Designing a minibinder against a halobacterial nucleotidyltransferase domain protein

An arginine stands out among the alanines and valines on the last helix of the target, a nucleotidyltransferase domain protein from Halobacteria. The starting binder, 64 residues forming two helices joined by a short loop, lies along this helix and meets the arginine with acidic side chains. All structures and binding outcomes here come from computation, and none has been measured.

Target sequence: MSRDERPETRLDDAVREQLERVLAEHPVSFAMLFGSAGRETLSDTSALDLAVEFESLRPTDDGYSQVYLELTAAVDDAVSRSVDVVDIHSMSPAFARAAFDHGVVLVGSDAQRERLERDLAGEASTVADAHERVAAAANRLREGQ

Starting binder: SAREALRRMKEILRRMEEVVERLKEMQRRGDADPVEVRRLFEELDELEEEFEEQERRYKELEAQ

In silico complex, binder last:
Amino acid sequence: MSRDERPETRLDDAVREQLERVLAEHPVSFAMLFGSAGRETLSDTSALDLAVEFESLRPTDDGYSQVYLELTAAVDDAVSRSVDVVDIHSMSPAFARAAFDHGVVLVGSDAQRERLERDLAGEASTVADAHERVAAAANRLREGQ
Amino acid sequence: SAREALRRMKEILRRMEEVVERLKEMQRRGDADPVEVRRLFEELDELEEEFEEQERRYKELEAQ
Repeated sequence: MSRDERPETRLDDAVREQLERVLAEHPVSFAMLFGSAGRETLSDTSALDLAVEFESLRPTDDGYSQVYLELTAAVDDAVSRSVDVVDIHSMSPAFARAAFDHGVVLVGSDAQRERLERDLAGEASTVADAHERVAAAANRLREGQ
Repeated sequence: SAREALRRMKEILRRMEEVVERLKEMQRRGDADPVEVRRLFEELDELEEEFEEQERRYKELEAQ
């Protein structure tokens, strides 16, 4: 019932097209929407969460801040929604894990997504692993009584 | 005392469960703050170490 009361709107085609167009004008090799947009629970007023990878620049490189700011300014100008841009290489493994679980690729291939997911989230403690650790502790407590 | 160690284990487990529930909520939303996620996994690691310490203490005291 509550699902039917919410707009179950997938990302507006116009907003998606705006994003893809601006991303194509910048040195972006991979881009993925995540968060509520990735789970298809996006409302009209929600900020979009966008993960990006630049072609040859990483957050620790000289000149990075300018490239990042140029992209964010262009996105703010071109897209009719609030967009939070996160560099995928600045994510912790755990955050990357969460982002990839429901991510929607805008730029790049499924193969790139798979490689990035493996490289960036590979050592992350997953929530499923955390759940299993707690379940094991609970079982040991019960058996020790 | 063995009873005190057992009580501590129960308290630690309850907190571990809370941490996991918070992680599940963050994963479901997909708006996870990476600093908060890292903090929660570090807390879980610390809690698990303390749980194991109390478990060793409990077993040692019970054997006496």

The arginine, target R133, forms salt bridges with D45 and E48 of binder helix 2, while binder E55 pairs with target R140. On binder helix 1, M9, L13, M16, V20 and L23 cover a mostly nonpolar stripe running from target V127 to L141. Each candidate changes the binder in the best design so far and is compared with that design.

1. R28→K + E52→T. R28, late in helix 1, has no lasting contact with the target, and E52 on helix 2 only grazes target R140. Predicted binding is about the same, so the starting design stays. The candidate cannot be placed reliably on the target, which leaves the contacts of the lysine and threonine unknown.

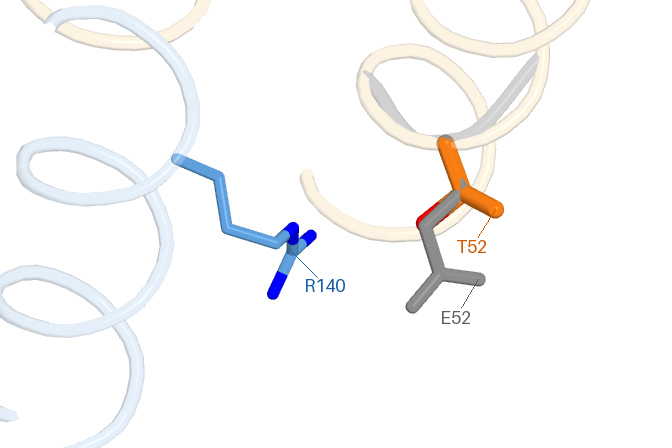
E52→T near target R140, with the candidate laid onto the earlier pose; close-ups show the old side chain in gray, the new one in orange and target residues in blue. Only one of the repeated predictions is pictured each time, with dashes for its possible hydrogen bonds; only those that persist from model to model count as bonds in the text.

2. E52→R reverses the charge of the glutamate at the edge of target R140. The predicted stability of the complex is essentially unchanged, and the change is not kept. Neighboring arginines might be expected to repel, but this pose is also too uncertain to show whether they meet.

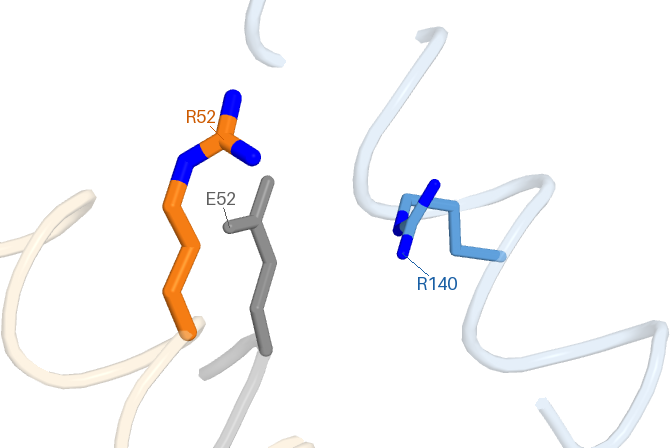
E52→R beside target R140.

3. A32→G removes the methyl group from a loop alanine that makes no regular contact with the target. Predicted binding stays level, and the alanine remains. The glycine finds no partner either, so extra loop flexibility seems to matter little in this pose.

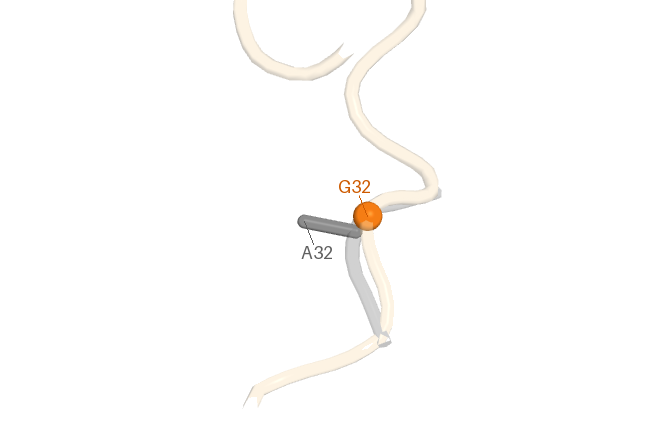
A32→G, with the old binder laid onto the new pose and no target residue near enough to draw.

4. V35→F puts an aromatic ring near the start of helix 2, where the valine has no consistent target partner. Predicted binding is much stronger, and this becomes the best design so far. The pose shifts, and binder F35 settles against target F34, D49 and F95. Binder P34 now rests on target F34 and A98, and the backbone of binder G30 hydrogen-bonds to target H102. The ring probably reaches an aromatic patch that valine is too short to use, anchoring the loop end of the binder.

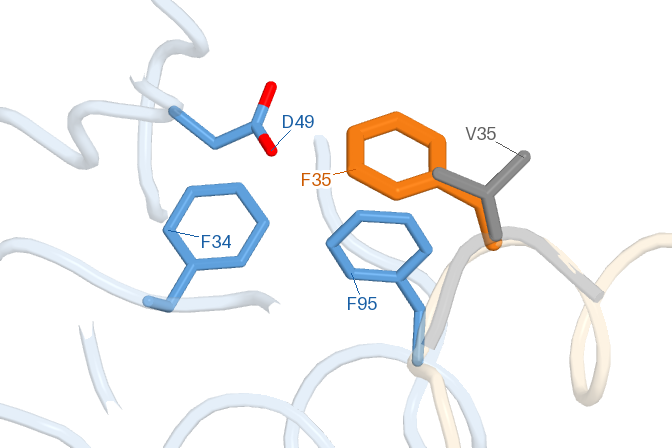
V35→F with target F34, D49 and F95, the old binder laid onto the new pose.

5. D33→E + E48→D lengthens a loop aspartate that brushes target R39 and shortens a glutamate paired with target R133. Together they are predicted to destabilize the complex, and both are dropped. D48 keeps the salt bridge, while E33 comes close to the negative charge of target D49. That repulsion is a plausible cause, although the effects of the two changes cannot be separated.

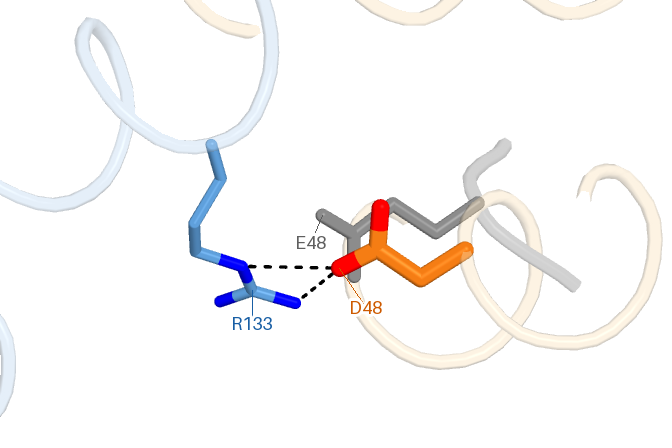
E48→D next to target R133.

6. V20→E + R38→M. V20 on helix 1 lies against target A130, H131 and V134, and R38 on helix 2 leans on target F95. There is no clear difference in predicted binding, and neither change is kept. E20 leaves V134 but stays on A130 and H131, hydrogen-bonding to the histidine as binder K24 stops doing so. M38 still covers F95. Elsewhere, binder E52 gains a salt bridge to target R140 and binder L23 leaves target V127, so gains and losses may cancel.

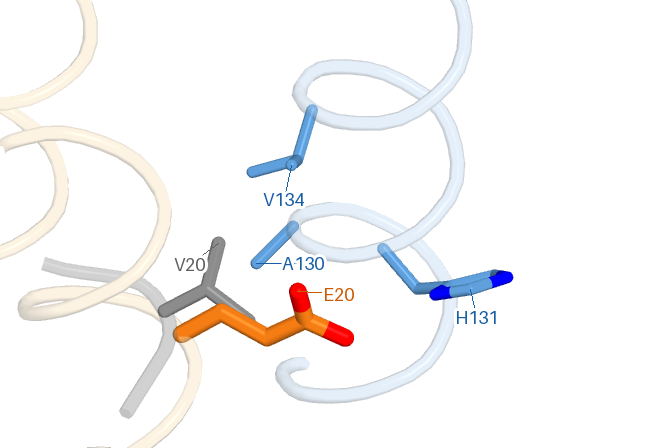
V20→E with target A130, H131 and V134.

7. K10→D reverses a charge on helix 1, where the lysine skims target L141 and Q145. The complex is predicted to be about as stable as before, and K10 stays. The aspartate has only a glancing contact with target V127, while binder L6 and L23 lose their packing and K24 its hydrogen bond. The contacts do not explain why these losses cost so little.

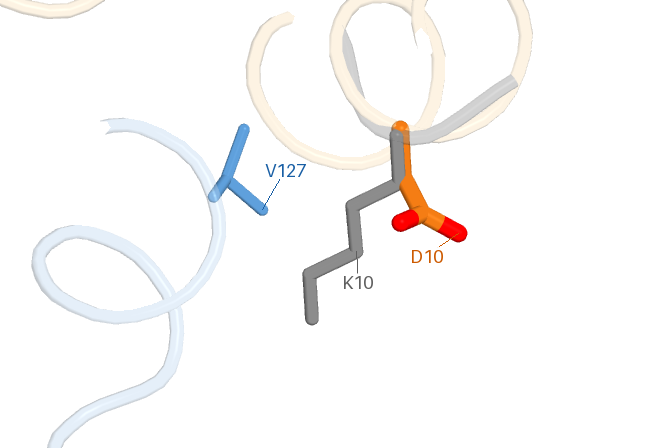
K10→D with target V127, the old binder laid onto the new pose.

8. F41→L puts a smaller side chain in place of a helix 2 ring that sits against target A94 and S125. Predicted binding is weaker, so F41 is retained. The leucine meets target T126 in a shifted pose, binder P34 leaves target F34 and F95, and binder G30 loses its bond to target H102. The ring's bulk may help hold the loop end in position.

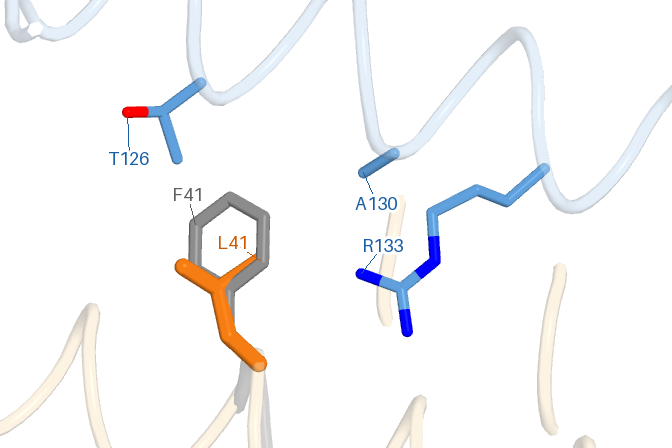
F41→L with target T126, A130 and R133, the old binder laid onto the new pose.

9. Q27→E turns an amide into an acid late in helix 1, where the glutamine rests on target V127. This is predicted to stabilize the complex, and E27 joins F35 in the best design so far. The glutamate rests on the same valine, so the contacts do not account for the gain. Longer-range electrostatics or a steadier binder helix could contribute.

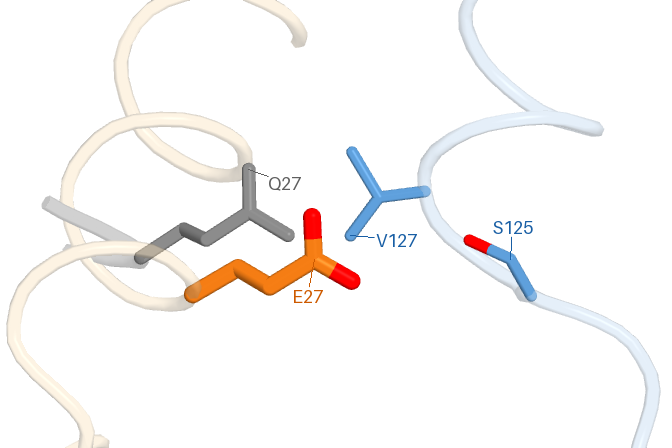
Q27→E near target S125 and V127.

10. R29→E reverses the charge at the end of helix 1, where the arginine does not engage the target. Predicted binding hardly moves, and the change is set aside. The glutamate is equally free of target contacts, which probably explains why either charge serves.

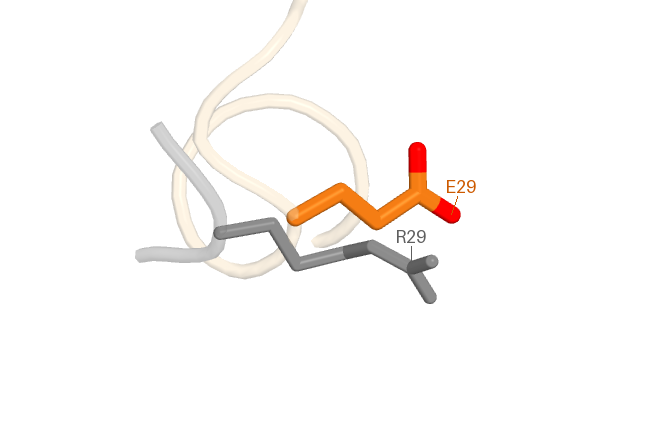
R29→E, with no target residue close enough to show.

11. A32→G is now made in the design carrying F35 and E27, where the alanine lightly touches target R39 and A98. Predicted binding is much weaker, and A32 stays. The glycine holds no target contact, and binder P34, F35 and F41 lose contact with target F34, D49 and A130, respectively. The same change is neutral in candidate 3, which suggests that flexibility becomes costly once the loop helps position an anchor.

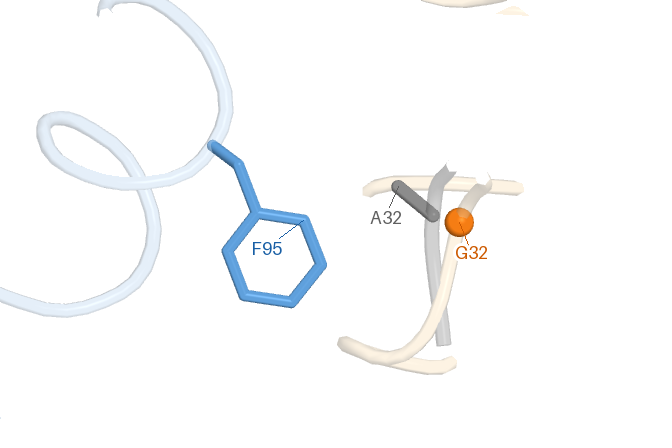
A32→G with target F95, the old binder laid onto the new pose.

12. L13→F enlarges the helix 1 residue covering target A137 and A138. The change is predicted to destabilize the complex and is discarded. The ring keeps both alanines and also reaches target V134 and L141, while binder F41 loses target A130. A wider footprint need not be a better fit: the rigid ring may crowd helices that leucine lets lie close together.

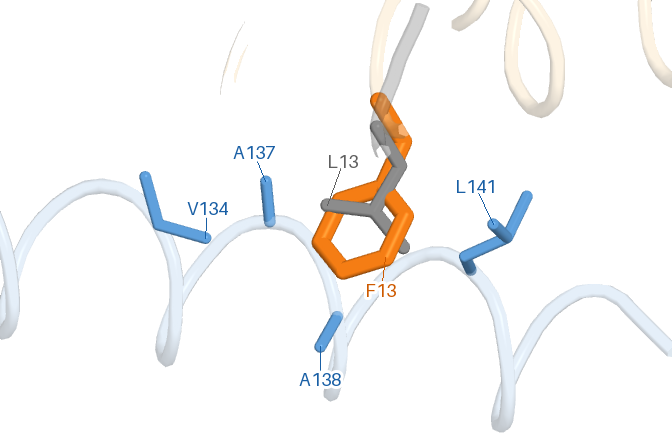
L13→F against target V134, A137, A138 and L141.

13. D33→L makes the loop position bordering target R39 hydrophobic. Weaker predicted binding keeps the aspartate in place. L33 lies on target P59, binder F35 picks up target R58, P59 and T60, and binder L23 and K24 let go of target V127. The leucine seems to draw the loop toward another surface. Aspartate is also good at capping the start of a helix, a role that would fit the losses with both leucine here and glutamate in candidate 5.

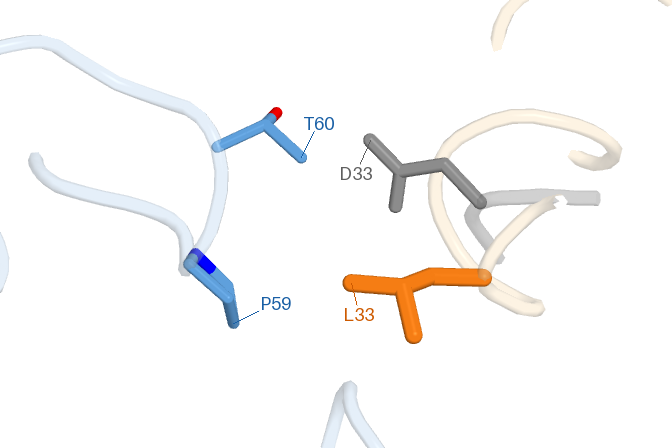
D33→L with target P59 and T60, the old binder laid onto the new pose.

14. F35→E substitutes an acid for the binder ring lodged against target F34, D49 and F95. It is predicted to destabilize the complex greatly, so the phenylalanine stays. The glutamate only just reaches F95, binder P34 and V37 lose target A99 and A94, and the binder G30 backbone switches from target H102 to R39. A carboxylate is costly to bury, especially near another acid, and the result supports the ring's role as an anchor.

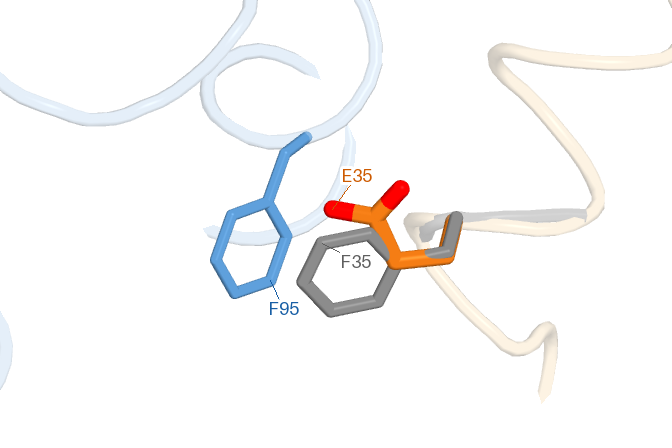
F35→E with target F95, the old binder laid onto the new pose.

15. G30→L adds a side chain to the loop glycine whose backbone hydrogen-bonds to target H102. Predicted binding is far weaker, and the glycine is kept. L30 makes no lasting target contact, and binder L23 and F41 come away from target V127 and A130. Glycine allows backbone angles that strain other residues, and the turn probably depends on that freedom.

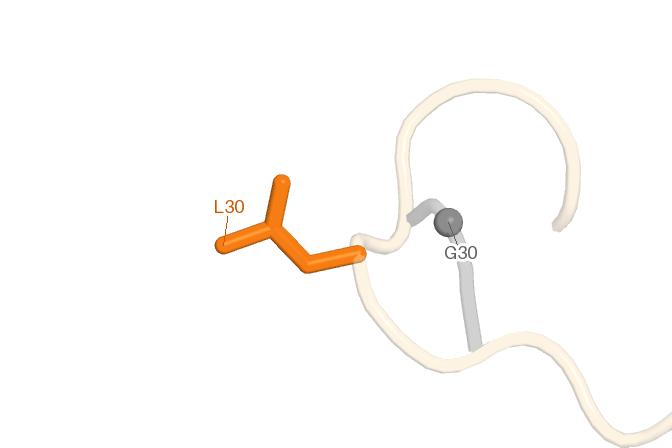
G30→L, with no target residue within drawing range.

16. V37→F places another ring early in helix 2, where the valine sits on target A94. A large destabilization of the complex is predicted, and V37 remains. The ring goes to target V127 instead, while binder G30, P34 and F35 lose their contacts with target H102, A99 and F34, respectively. It is probably too large for the valine's space and levers the neighboring anchor partly off its patch.

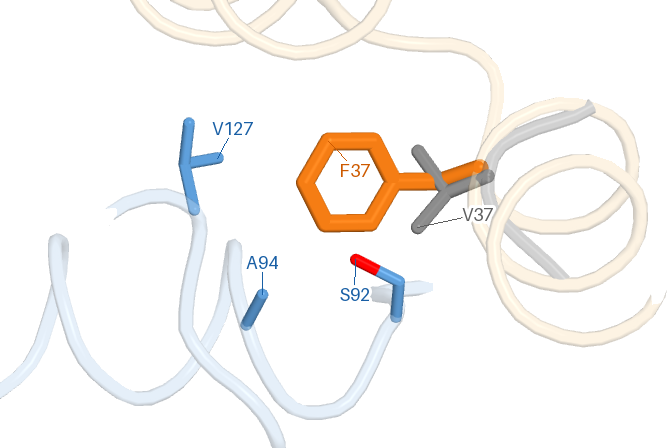
V37→F with target S92, A94 and V127, the old binder laid onto the new pose.

17. D31→N + E42→D neutralizes a loop aspartate at the fringe of target R39 and H102 and shortens a helix 2 glutamate with no settled partner. Predicted binding is much weaker, and the pair is not adopted. N31 lies against both R39 and H102 and hydrogen-bonds to the histidine, while D42 stays unengaged, so the contacts do not explain the loss. Giving up a negative charge near R39 may matter, but neither change is tested alone.

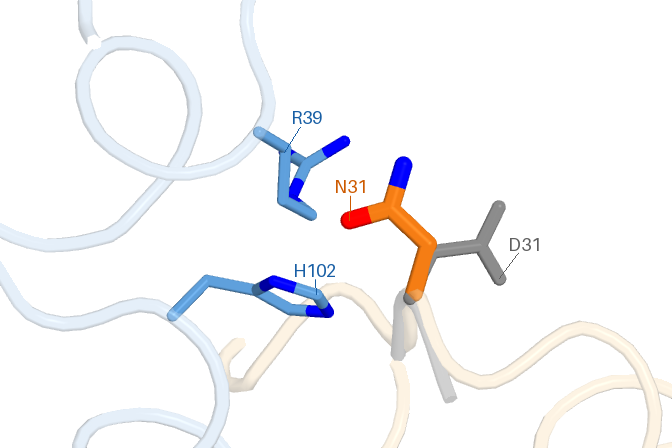
D31→N beside target R39 and H102.

18. R38→A + E42→D trims the arginine leaning on target F95 and again shortens the unengaged glutamate one helical turn away. Predicted binding is stronger, and both changes enter the best design so far. A38 fits against target A94 and F95, and D42 hydrogen-bonds to target S92. Binder F35 gains target G35 and A98, binder P34 moves from target F34 and F95 to H102, and binder G30 gives up its hydrogen bond. Shorter side chains may let helix 2 sit closer, though the credit belongs to the pair. Since D42 is tolerated here, D31→N looks the likelier problem in candidate 17.

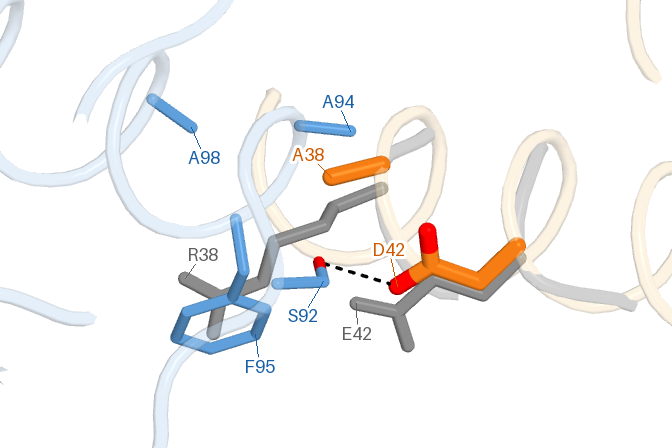
R38→A + E42→D with target S92, A94, F95 and A98, the old binder laid onto the new pose.

19. L6→N + E17→I alters helix 1, where L6 rests on target Q145 and E17 has marginal contact with target V134. Predicted binding is much the same, and neither change is carried forward. N6 only brushes target L141 and Q145, and I17 remains at the edge of V134. Both positions appear too peripheral to matter much, although opposing effects could be cancelling.

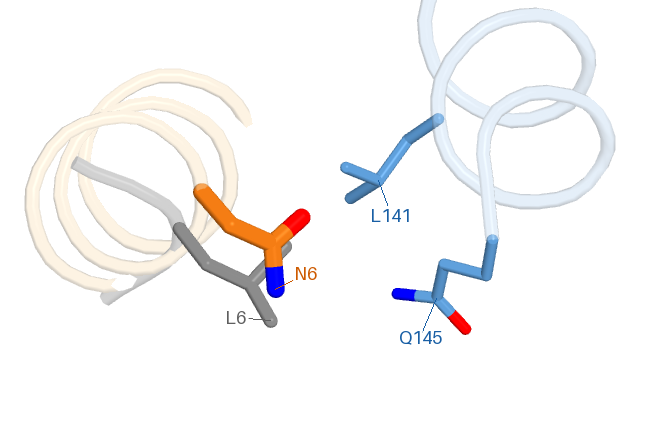
L6→N near target L141 and Q145.

The best design overall is candidate 18, which carries Q27→E + V35→F + R38→A + E42→D. Its predicted binding is much stronger than that of the starting design, and its interface is modelled with confidence.

Final binder: SAREALRRMKEILRRMEEVVERLKEMERRGDADPFEVARLFDELDELEEEFEEQERRYKELEAQ

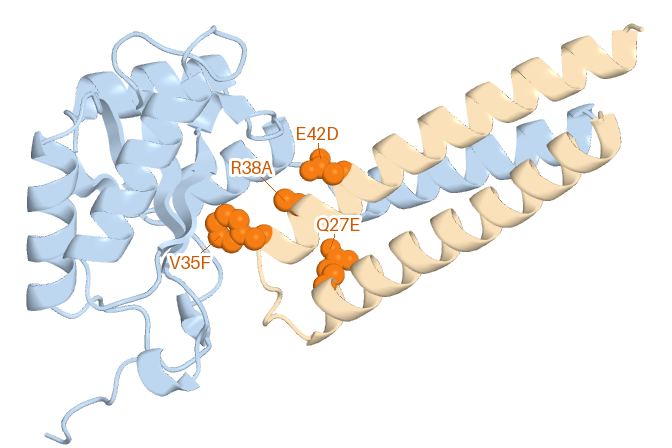
The whole final complex, with the target in pale blue, the binder in pale orange and side chains that differ from the start as orange spheres.

The predictions favor a binder that covers the target's last helix and also reaches the patch around target F34 and F95. The clearest preference is for an aromatic ring at binder position 35, where valine and glutamate fare far worse than phenylalanine. Nearby on the binder, the favored side chains are a compact valine at 37, a ring at 41, and alanine at 38 together with an aspartate at 42 that can reach target S92.

Along the target's last helix, the favored design keeps aliphatic binder side chains at 9, 13, 16, 20 and 23, with glutamate preferred to glutamine at 27. It also retains acids at binder 45 and 48 for target R133 and at 55 for target R140, although no candidate removes those charges.

The predictions argue against extra bulk at binder 13 or 37, even where it adds contacts. Once the anchor is in place, they also favor leaving the binder loop of G30, D31, A32 and D33 intact, since every candidate that then alters it, alone or in a pair, has weaker predicted binding.